Engineer: The binder covers a surface of Effusibacillus shikimate kinase that combines exposed hydrophobic side chains with several arginines.

The target is MNIYLIGFMGTGKSTLGRVLSQRIGWPWIDTDQEIVKRQNRTIPEIFASEGEAYFRDRETELLKELALRKRILVTTGGGMVLRSENRELMRKSGIVISLTADRNVIRDRVARQGNRPLLAGDELEQRIDRLLKERAELYNEADIQIDTTSGDIDAAVRELLANPAFPLR

The starting minibinder is MEKPTEEQVRELEEKIKNMPDPEAYKAIKKFFAKYISDEEMLLVIASEFLAVFRKGKKPNLEYFS

This is the structural model for those sequences.
Amino acid sequence: MNIYLIGFMGTGKSTLGRVLSQRIGWPWIDTDQEIVKRQNRTIPEIFASEGEAYFRDRETELLKELALRKRILVTTGGGMVLRSENRELMRKSGIVISLTADRNVIRDRVARQGNRPLLAGDELEQRIDRLLKERAELYNEADIQIDTTSGDIDAAVRELLANPAFPLR
Amino acid sequence: MEKPTEEQVRELEEKIKNMPDPEAYKAIKKFFAKYISDEEMLLVIASEFLAVFRKGKKPNLEYFS
Repeated sequence: MNIYLIGFMGTGKSTLGRVLSQRIGWPWIDTDQEIVKRQNRTIPEIFASEGEAYFRDRETELLKELALRKRILVTTGGGMVLRSENRELMRKSGIVISLTADRNVIRDRVARQGNRPLLAGDELEQRIDRLLKERAELYNEADIQIDTTSGDIDAAVRELLANPAFPLR
Repeated sequence: MEKPTEEQVRELEEKIKNMPDPEAYKAIKKFFAKYISDEEMLLVIASEFLAVFRKGKKPNLEYFS
């Protein structure tokens, strides 16, 4: 079985994935990083040259491959949950962990990861609220939910490892 | 059309070449909104496209964390 991390941008999937991978000793794969590596193109380049449907197909294609493996930790791009096929692949091949954070924390993290002058304050907050509402039910399908609002990723990993639903100790 | 043409992308790049960053970001977002339905990805792509265009290639995979 595998472990899949899902969640909205700015919830700490990559950081938690790295720390958790080190803790449990499983190889860590980020699906967006893996697609970029295989395509030898940045995400914007892929969308500009090929379009959104092509990228979603690469996500599903990669997930089919990963689902045949065992004992890997996978962090997913935020859009991975949009296709029901992807949700079924993850459910059938492992444990799905959803990372959540308060919307103000997500907004601040997203603003820091981009060029700060580029992101509109009020408009960014409204977009994040809409996106979180649209995806809430998909994230709630996860087996385990972990709140990363505090920013203390080591504490979040300790909480996860103590969760009765988590398959490793 | 599910993707922009190479010419359309080059026209965008020429348009934003001397544009202040806040305006360039909005133009890029407006451009890609025609092709991208996932608004989370749109936010990432608009900022990463501009960063790559101004400063050279930099994968920014932290958006997916």

Analyst: Every structure and outcome here is computed, not measured. Substitutions are always in the binder, and each step is compared with the incumbent, the best design so far.

Engineer: Is serine 37 to asparagine bad news for predicted binding?

Analyst: Yes, so the start stays. Ser37 hydrogen-bonds to target Glu52, while the variant cannot be placed reliably. The longer side chain may suit that spot poorly.

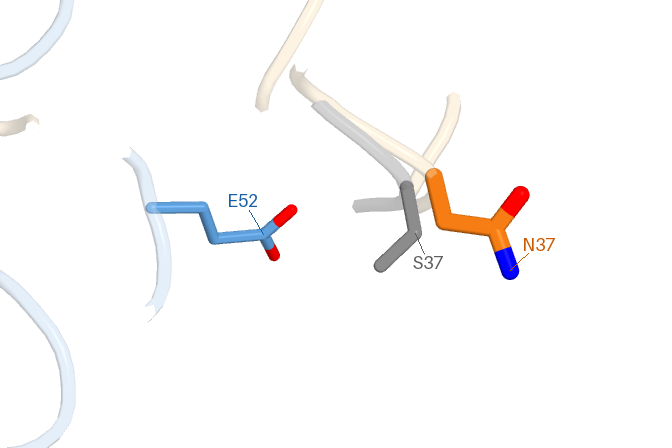
Serine 37 to asparagine near target Glu52, overlaid on the earlier pose, with the old side chain gray, the new orange and target residues blue. Throughout, dashed lines are the polar contacts of just the one model drawn; some don't hold up in repeat predictions, and the text doesn't count them.

Engineer: With lysine 3 to histidine and lysine 58 to proline, is modelled binding stronger or weaker?

Analyst: Stronger, and both carry forward. His3 keeps the hydrogen bond to target Ser49's backbone and adds one to Ala48's. That may help, though Pro58, without steady contact, could also contribute.

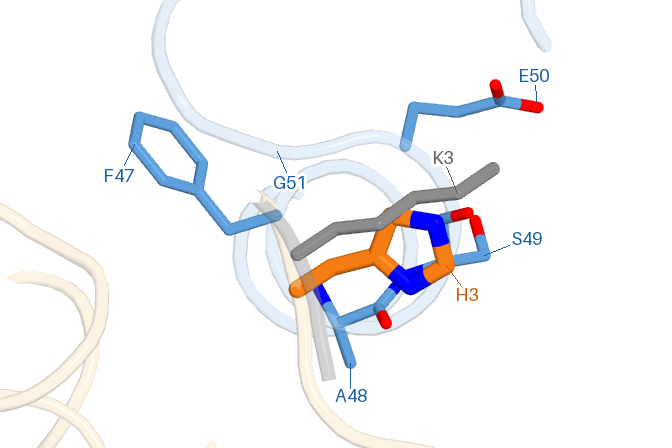
Lysine 3 to histidine beside target Ala48, Ser49 and Glu50.

Engineer: What do valine 52 to methionine and tyrosine 63 to aspartate do to the predicted interaction?

Analyst: They tighten it, and both stay. Met52 reaches target Thr42, Pro44 and Glu45, where valine had no steady contact. Position 63 gives up only marginal contacts. Methionine's reach is a plausible explanation, but is not isolated.

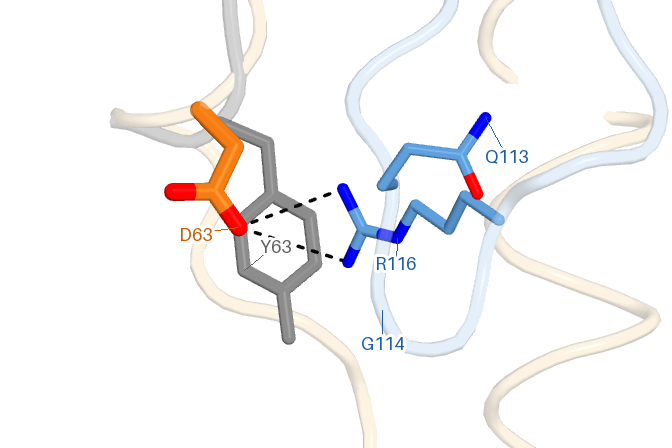
Tyrosine 63 to aspartate near target Gln113 and Arg116.

Engineer: Are phenylalanine 32 to isoleucine and glutamate 62 to asparagine bad news in the model?

Analyst: Yes, very, and both are dropped. No dependable pose emerges. Phe32 rested on target Ala48 and Glu62 formed a salt bridge with target Arg18, so either loss could matter.

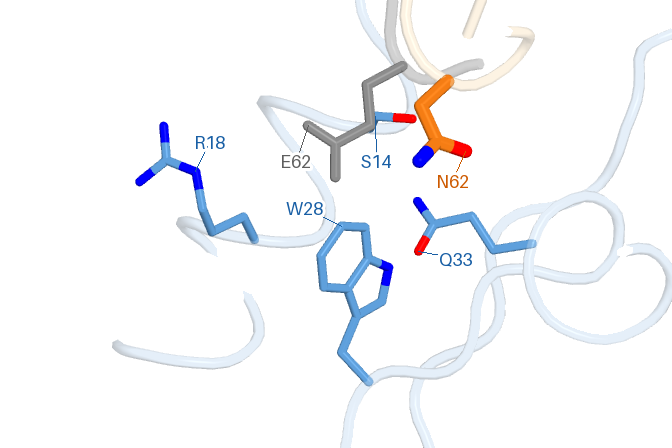
Glutamate 62 to asparagine near target Ser14 and Arg18.

Engineer: For isoleucine 45 to valine, is predicted binding stronger or weaker?

Analyst: Stronger, giving a new incumbent. Val45 retains target Pro44 and Phe47 but loses Ile43, and binder Val44 loses target Met9. A smaller hydrophobe may fit better, though the contacts don't explain the gain.

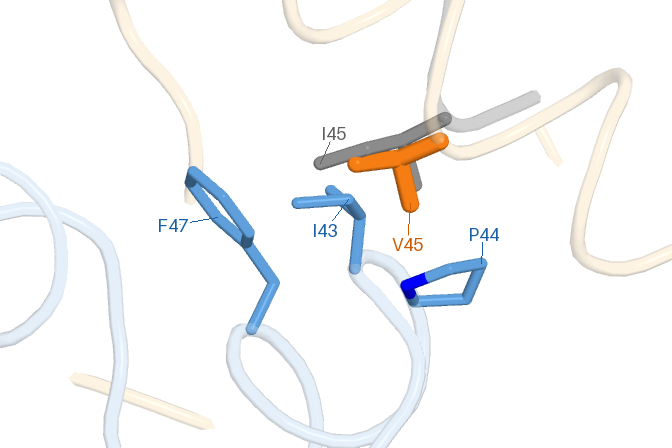
Isoleucine 45 to valine beside target Ile43, Pro44 and Phe47.

Engineer: What about tyrosine 25 to valine, tyrosine 35 to lysine and valine 45 to glutamine?

Analyst: The predicted interaction loosens greatly, with no trustworthy pose, so none stays. Tyr25 covered target Leu118 and Leu119, while Tyr35 only grazed target Glu52. Polar glutamine may also suit Val45's hydrophobic site poorly.

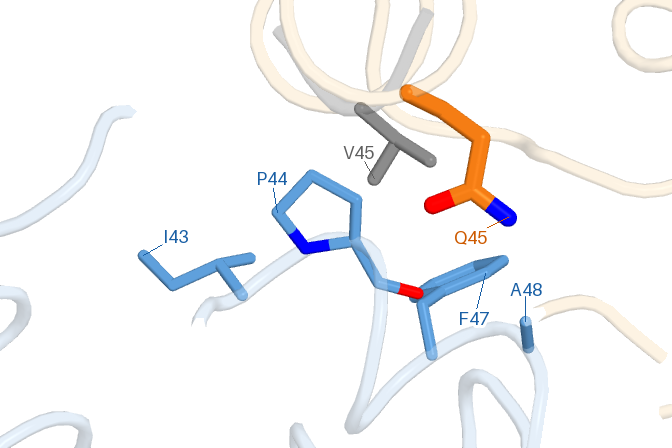
Valine 45 to glutamine near target Pro44 and Phe47.

Engineer: Is leucine 43 to methionine bad news for computed binding?

Analyst: Yes, severely, so leucine remains. It lay against target Met9, and the variant has no reliable placement. Both side chains are hydrophobic, suggesting that leucine's branched shape matters.

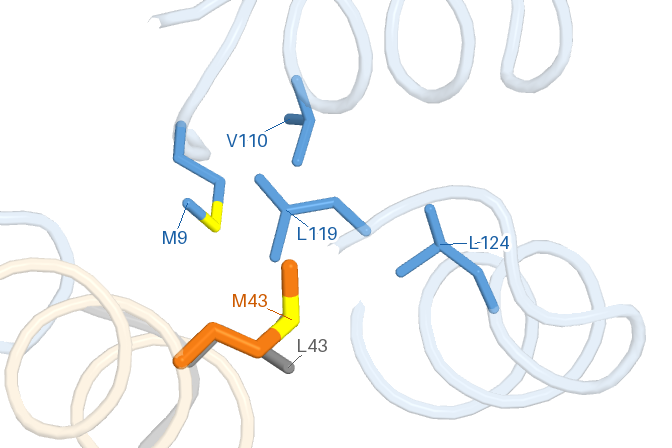
Leucine 43 to methionine near target Met9 and Leu124, overlaid on the earlier pose.

Engineer: Does phenylalanine 32 to tryptophan make predicted binding stronger or weaker?

Analyst: Weaker, and it is discarded. The larger ring in the binder's second helix keeps target Ala48 and adds Phe47. Extra contact does not ensure a better fit.

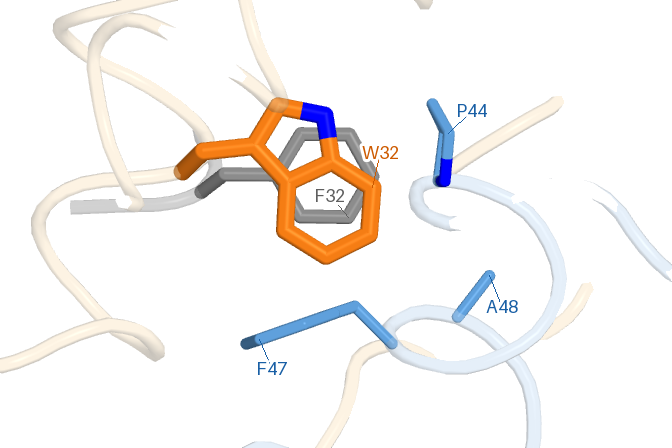
Phenylalanine 32 to tryptophan beside target Phe47 and Ala48.

Engineer: What do proline 4 to alanine and leucine 43 to methionine do to the modelled interaction?

Analyst: They loosen it sharply, and neither stays. Ala4 trades packing against target Ala48 for a backbone hydrogen bond, while Met43 touches target Met9 and Arg127. Methionine already fared badly alone, so alanine need not be responsible.

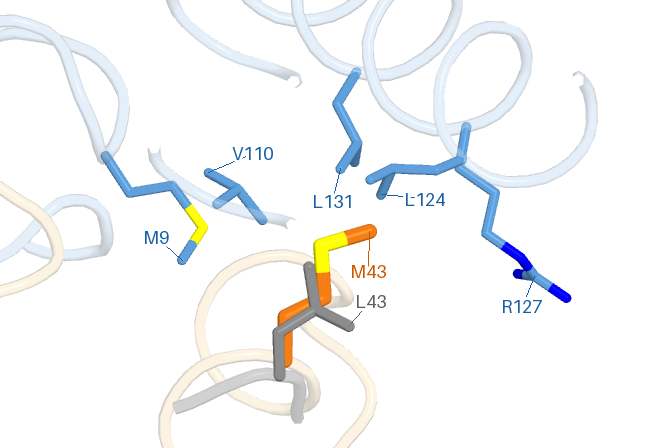
Leucine 43 to methionine near target Met9 and Arg127.

Engineer: Is asparagine 60 to proline bad news in the prediction?

Analyst: Yes, very, so the incumbent stands. Asn60 had no steady target contact, yet the pose becomes uncertain. Proline may restrict the binder's final loop unfavorably.

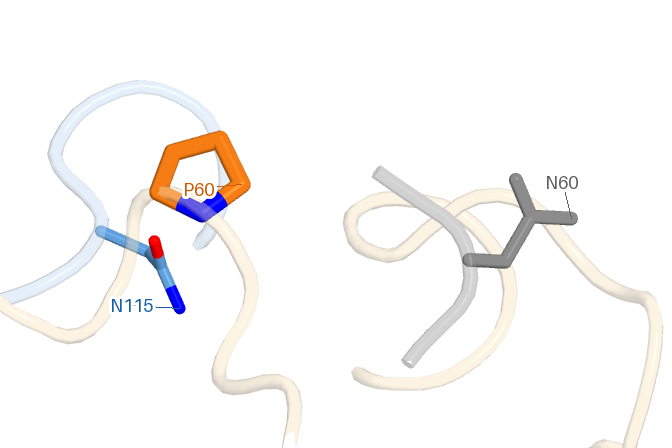
Asparagine 60 to proline near target Asn115, overlaid on the earlier pose.

Engineer: Take glutamate 2 to serine, proline 22 to glutamate and valine 44 to isoleucine: stronger or weaker?

Analyst: Predicted stronger, and all carry forward. Ile44 settles against target Met9, which valine only brushed. Position 2 stays peripheral and position 22 loses target Leu118. Elsewhere, binder Leu61 gains target Gln33 and Val36, and binder Ser65 hydrogen-bonds to target Ser14. The credit cannot be divided.

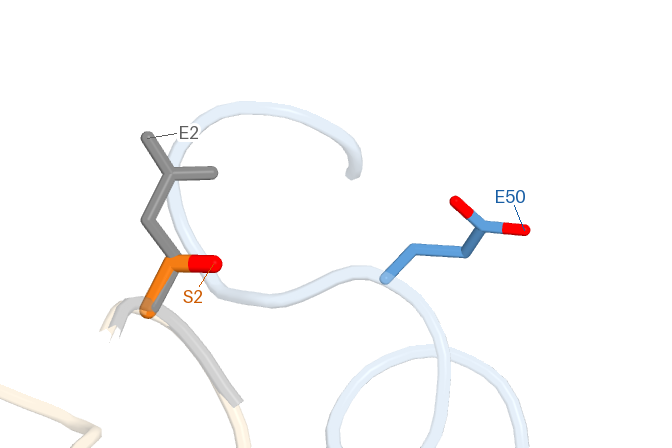
Glutamate 2 to serine near target Glu50.

Engineer: What do phenylalanine 49 to methionine and methionine 52 to glutamine do?

Analyst: They loosen the computed interaction and are dropped. Met49 still meets target Pro44, but Gln52 exchanges broad packing for a hydrogen bond to target Thr42, and binder Leu61 loses its recent gains. This patch seems to prefer hydrophobic cover.

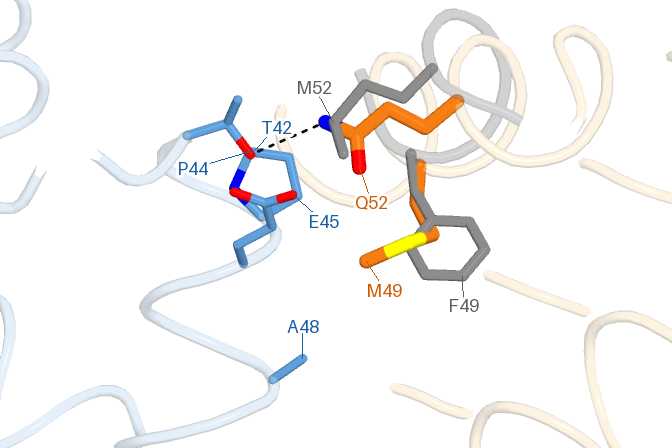
Methionine 52 to glutamine and phenylalanine 49 to methionine around target Thr42, Pro44 and Glu45.

Engineer: Is serine 47 to proline bad news for predicted binding?

Analyst: Yes, markedly, so serine stays. Both only skim target Arg116, but the pose shifts and binder His3 loses target Ser49 and Glu50. Proline probably distorts the binder's third helix.

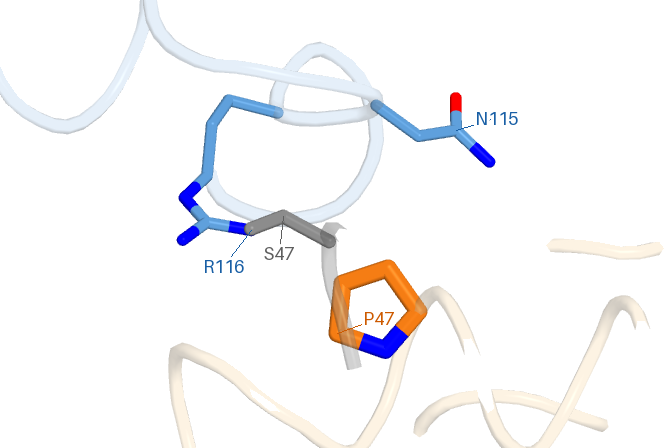
Serine 47 to proline near target Asn115 and Arg116.

Engineer: With glutamate 40 to leucine, leucine 50 to glutamine and alanine 51 to tryptophan, is modelled binding stronger or weaker?

Analyst: Weaker, and none is kept. Leu40 cannot make glutamate's salt bridge to target Arg135 or its hydrogen bond to Met9's backbone. Trp51 gains target Asn115 and Arg116, Gln50 makes no steady contact, and the pose moves. The lost polar anchoring may outweigh the new packing.

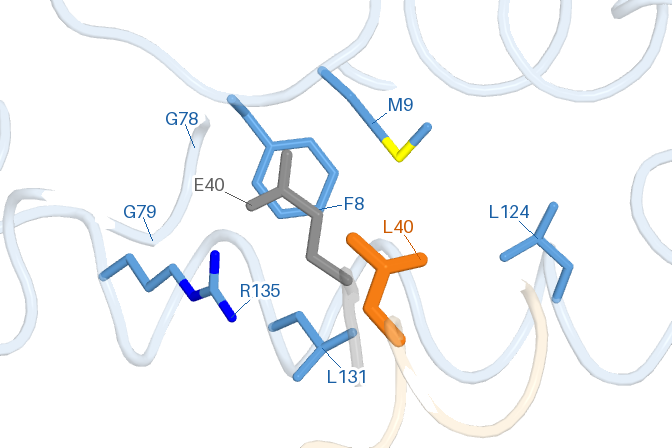
Glutamate 40 to leucine near target Phe8, Met9 and Arg135.

Engineer: What does serine 37 to asparagine do on the present incumbent?

Analyst: It again loosens the predicted interaction and is dropped. The backbone hydrogen bond with target Glu52 survives but the side-chain one disappears, suggesting serine has the better geometry.

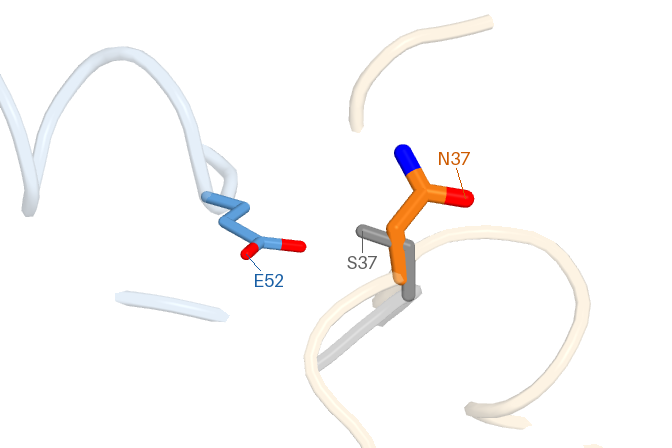
Serine 37 to asparagine beside target Glu52.

Engineer: Is glutamate 48 to methionine bad news in the model?

Analyst: No, it's good news, and it carries forward. Both touch target Pro44, whose nonpolar ring probably prefers methionine to a charge. Binder Pro58 also gains target Thr42, Glu62 pairs with target Arg18, and Ser65 hydrogen-bonds to target Gly10.

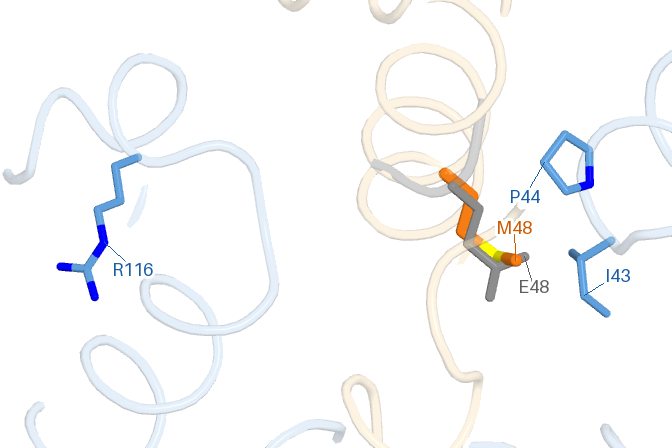
Glutamate 48 to methionine near target Ile43, Pro44 and Arg116.

Engineer: Consider proline 4 to leucine, leucine 43 to phenylalanine and aspartate 63 to serine: stronger or weaker?

Analyst: Predicted far weaker, without a dependable pose, so none stays. Pro4 rested on target Ala48, while Leu43 and Asp63 made only glancing contacts. Position 43's earlier sensitivity makes it a suspect, but no more.

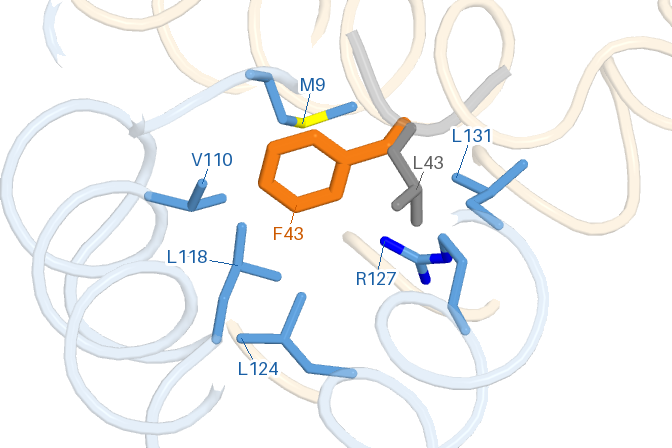
Leucine 43 to phenylalanine near target Met9 and Leu124.

Engineer: What do isoleucine 36 to serine and glutamate 39 to leucine do to the predicted interaction?

Analyst: They loosen it greatly, leaving the pose unresolved, and are discarded. Ile36 lay against target Phe47 and Glu39 paired with target Arg127. Losing either hydrophobic bulk or charge could explain it.

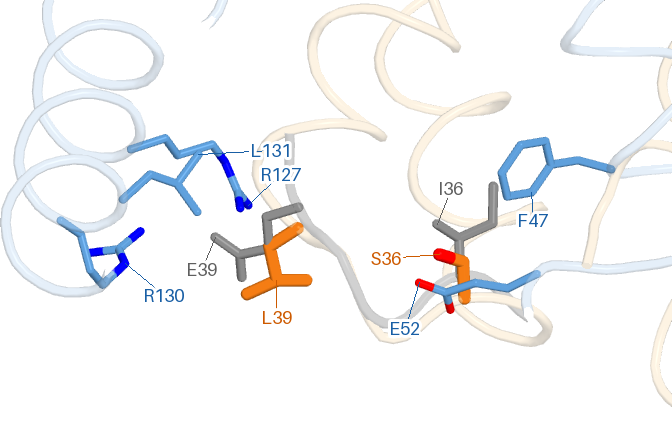
Glutamate 39 to leucine and isoleucine 36 to serine near target Arg127 and Phe47, overlaid on the earlier pose.

Engineer: Are glutamate 39 to isoleucine, leucine 43 to proline and valine 45 to lysine bad news for modelled binding?

Analyst: Yes, very, with no reliable placement, so the incumbent stands. Together they remove the charge facing target Arg127, put proline inside a helix and bring a charge to target Pro44 and Phe47. Any could be responsible.

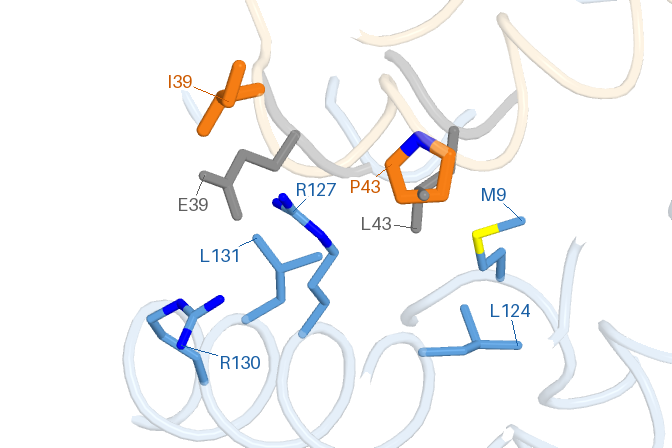
Glutamate 39 to isoleucine and leucine 43 to proline near target Arg127 and Met9, overlaid on the earlier pose.

Engineer: Which design is best overall?

Analyst: The incumbent that gained Met48. Its predicted binding is far better than the start's, with a confidently modelled interface.

Its sequence is MSHPTEEQVRELEEKIKNMPDEEAYKAIKKFFAKYISDEEMLLIVASMFLAMFRKGKPPNLEDFS

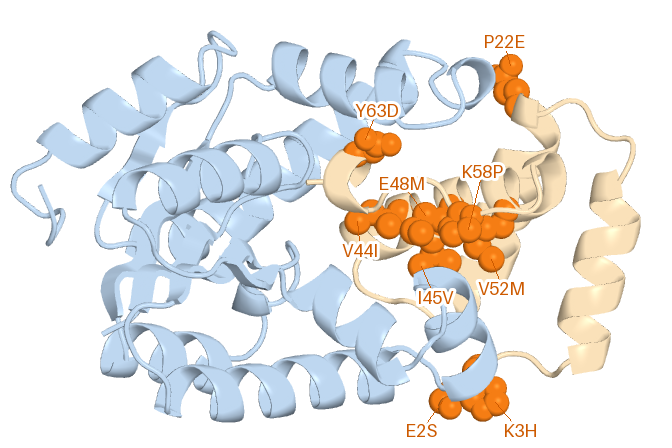
The final complex, target pale blue and binder pale orange, with side chains that differ from the start as orange spheres.

Engineer: What does this target want from a binder?

Analyst: The predictions favor well-fitted hydrophobic cover from target Thr42 to Ala48, supplied by binder Phe32, Ile36, Met41, Val45, Met48, Phe49 and Met52. Binder Ile44 covers target Met9, and Tyr25 covers target Leu118.

They also favor keeping binder Asp38, Glu39 and Glu40 acidic opposite target Arg56, Arg127 and Arg135, with Ser37 bonding to target Glu52. At the binder's ends, His3 holds the target backbone at Ala48 and Ser49, Glu62 pairs with target Arg18, and Ser65 bonds along target Gly10 to Ser14. Many of these preferences rest on contacts or combined substitutions rather than isolated ones.

The predictions argue against replacing binder Leu43, enlarging Phe32, lengthening Ser37, putting proline at 47 or 60 and, less certainly, placing polar side chains at 45 or 52.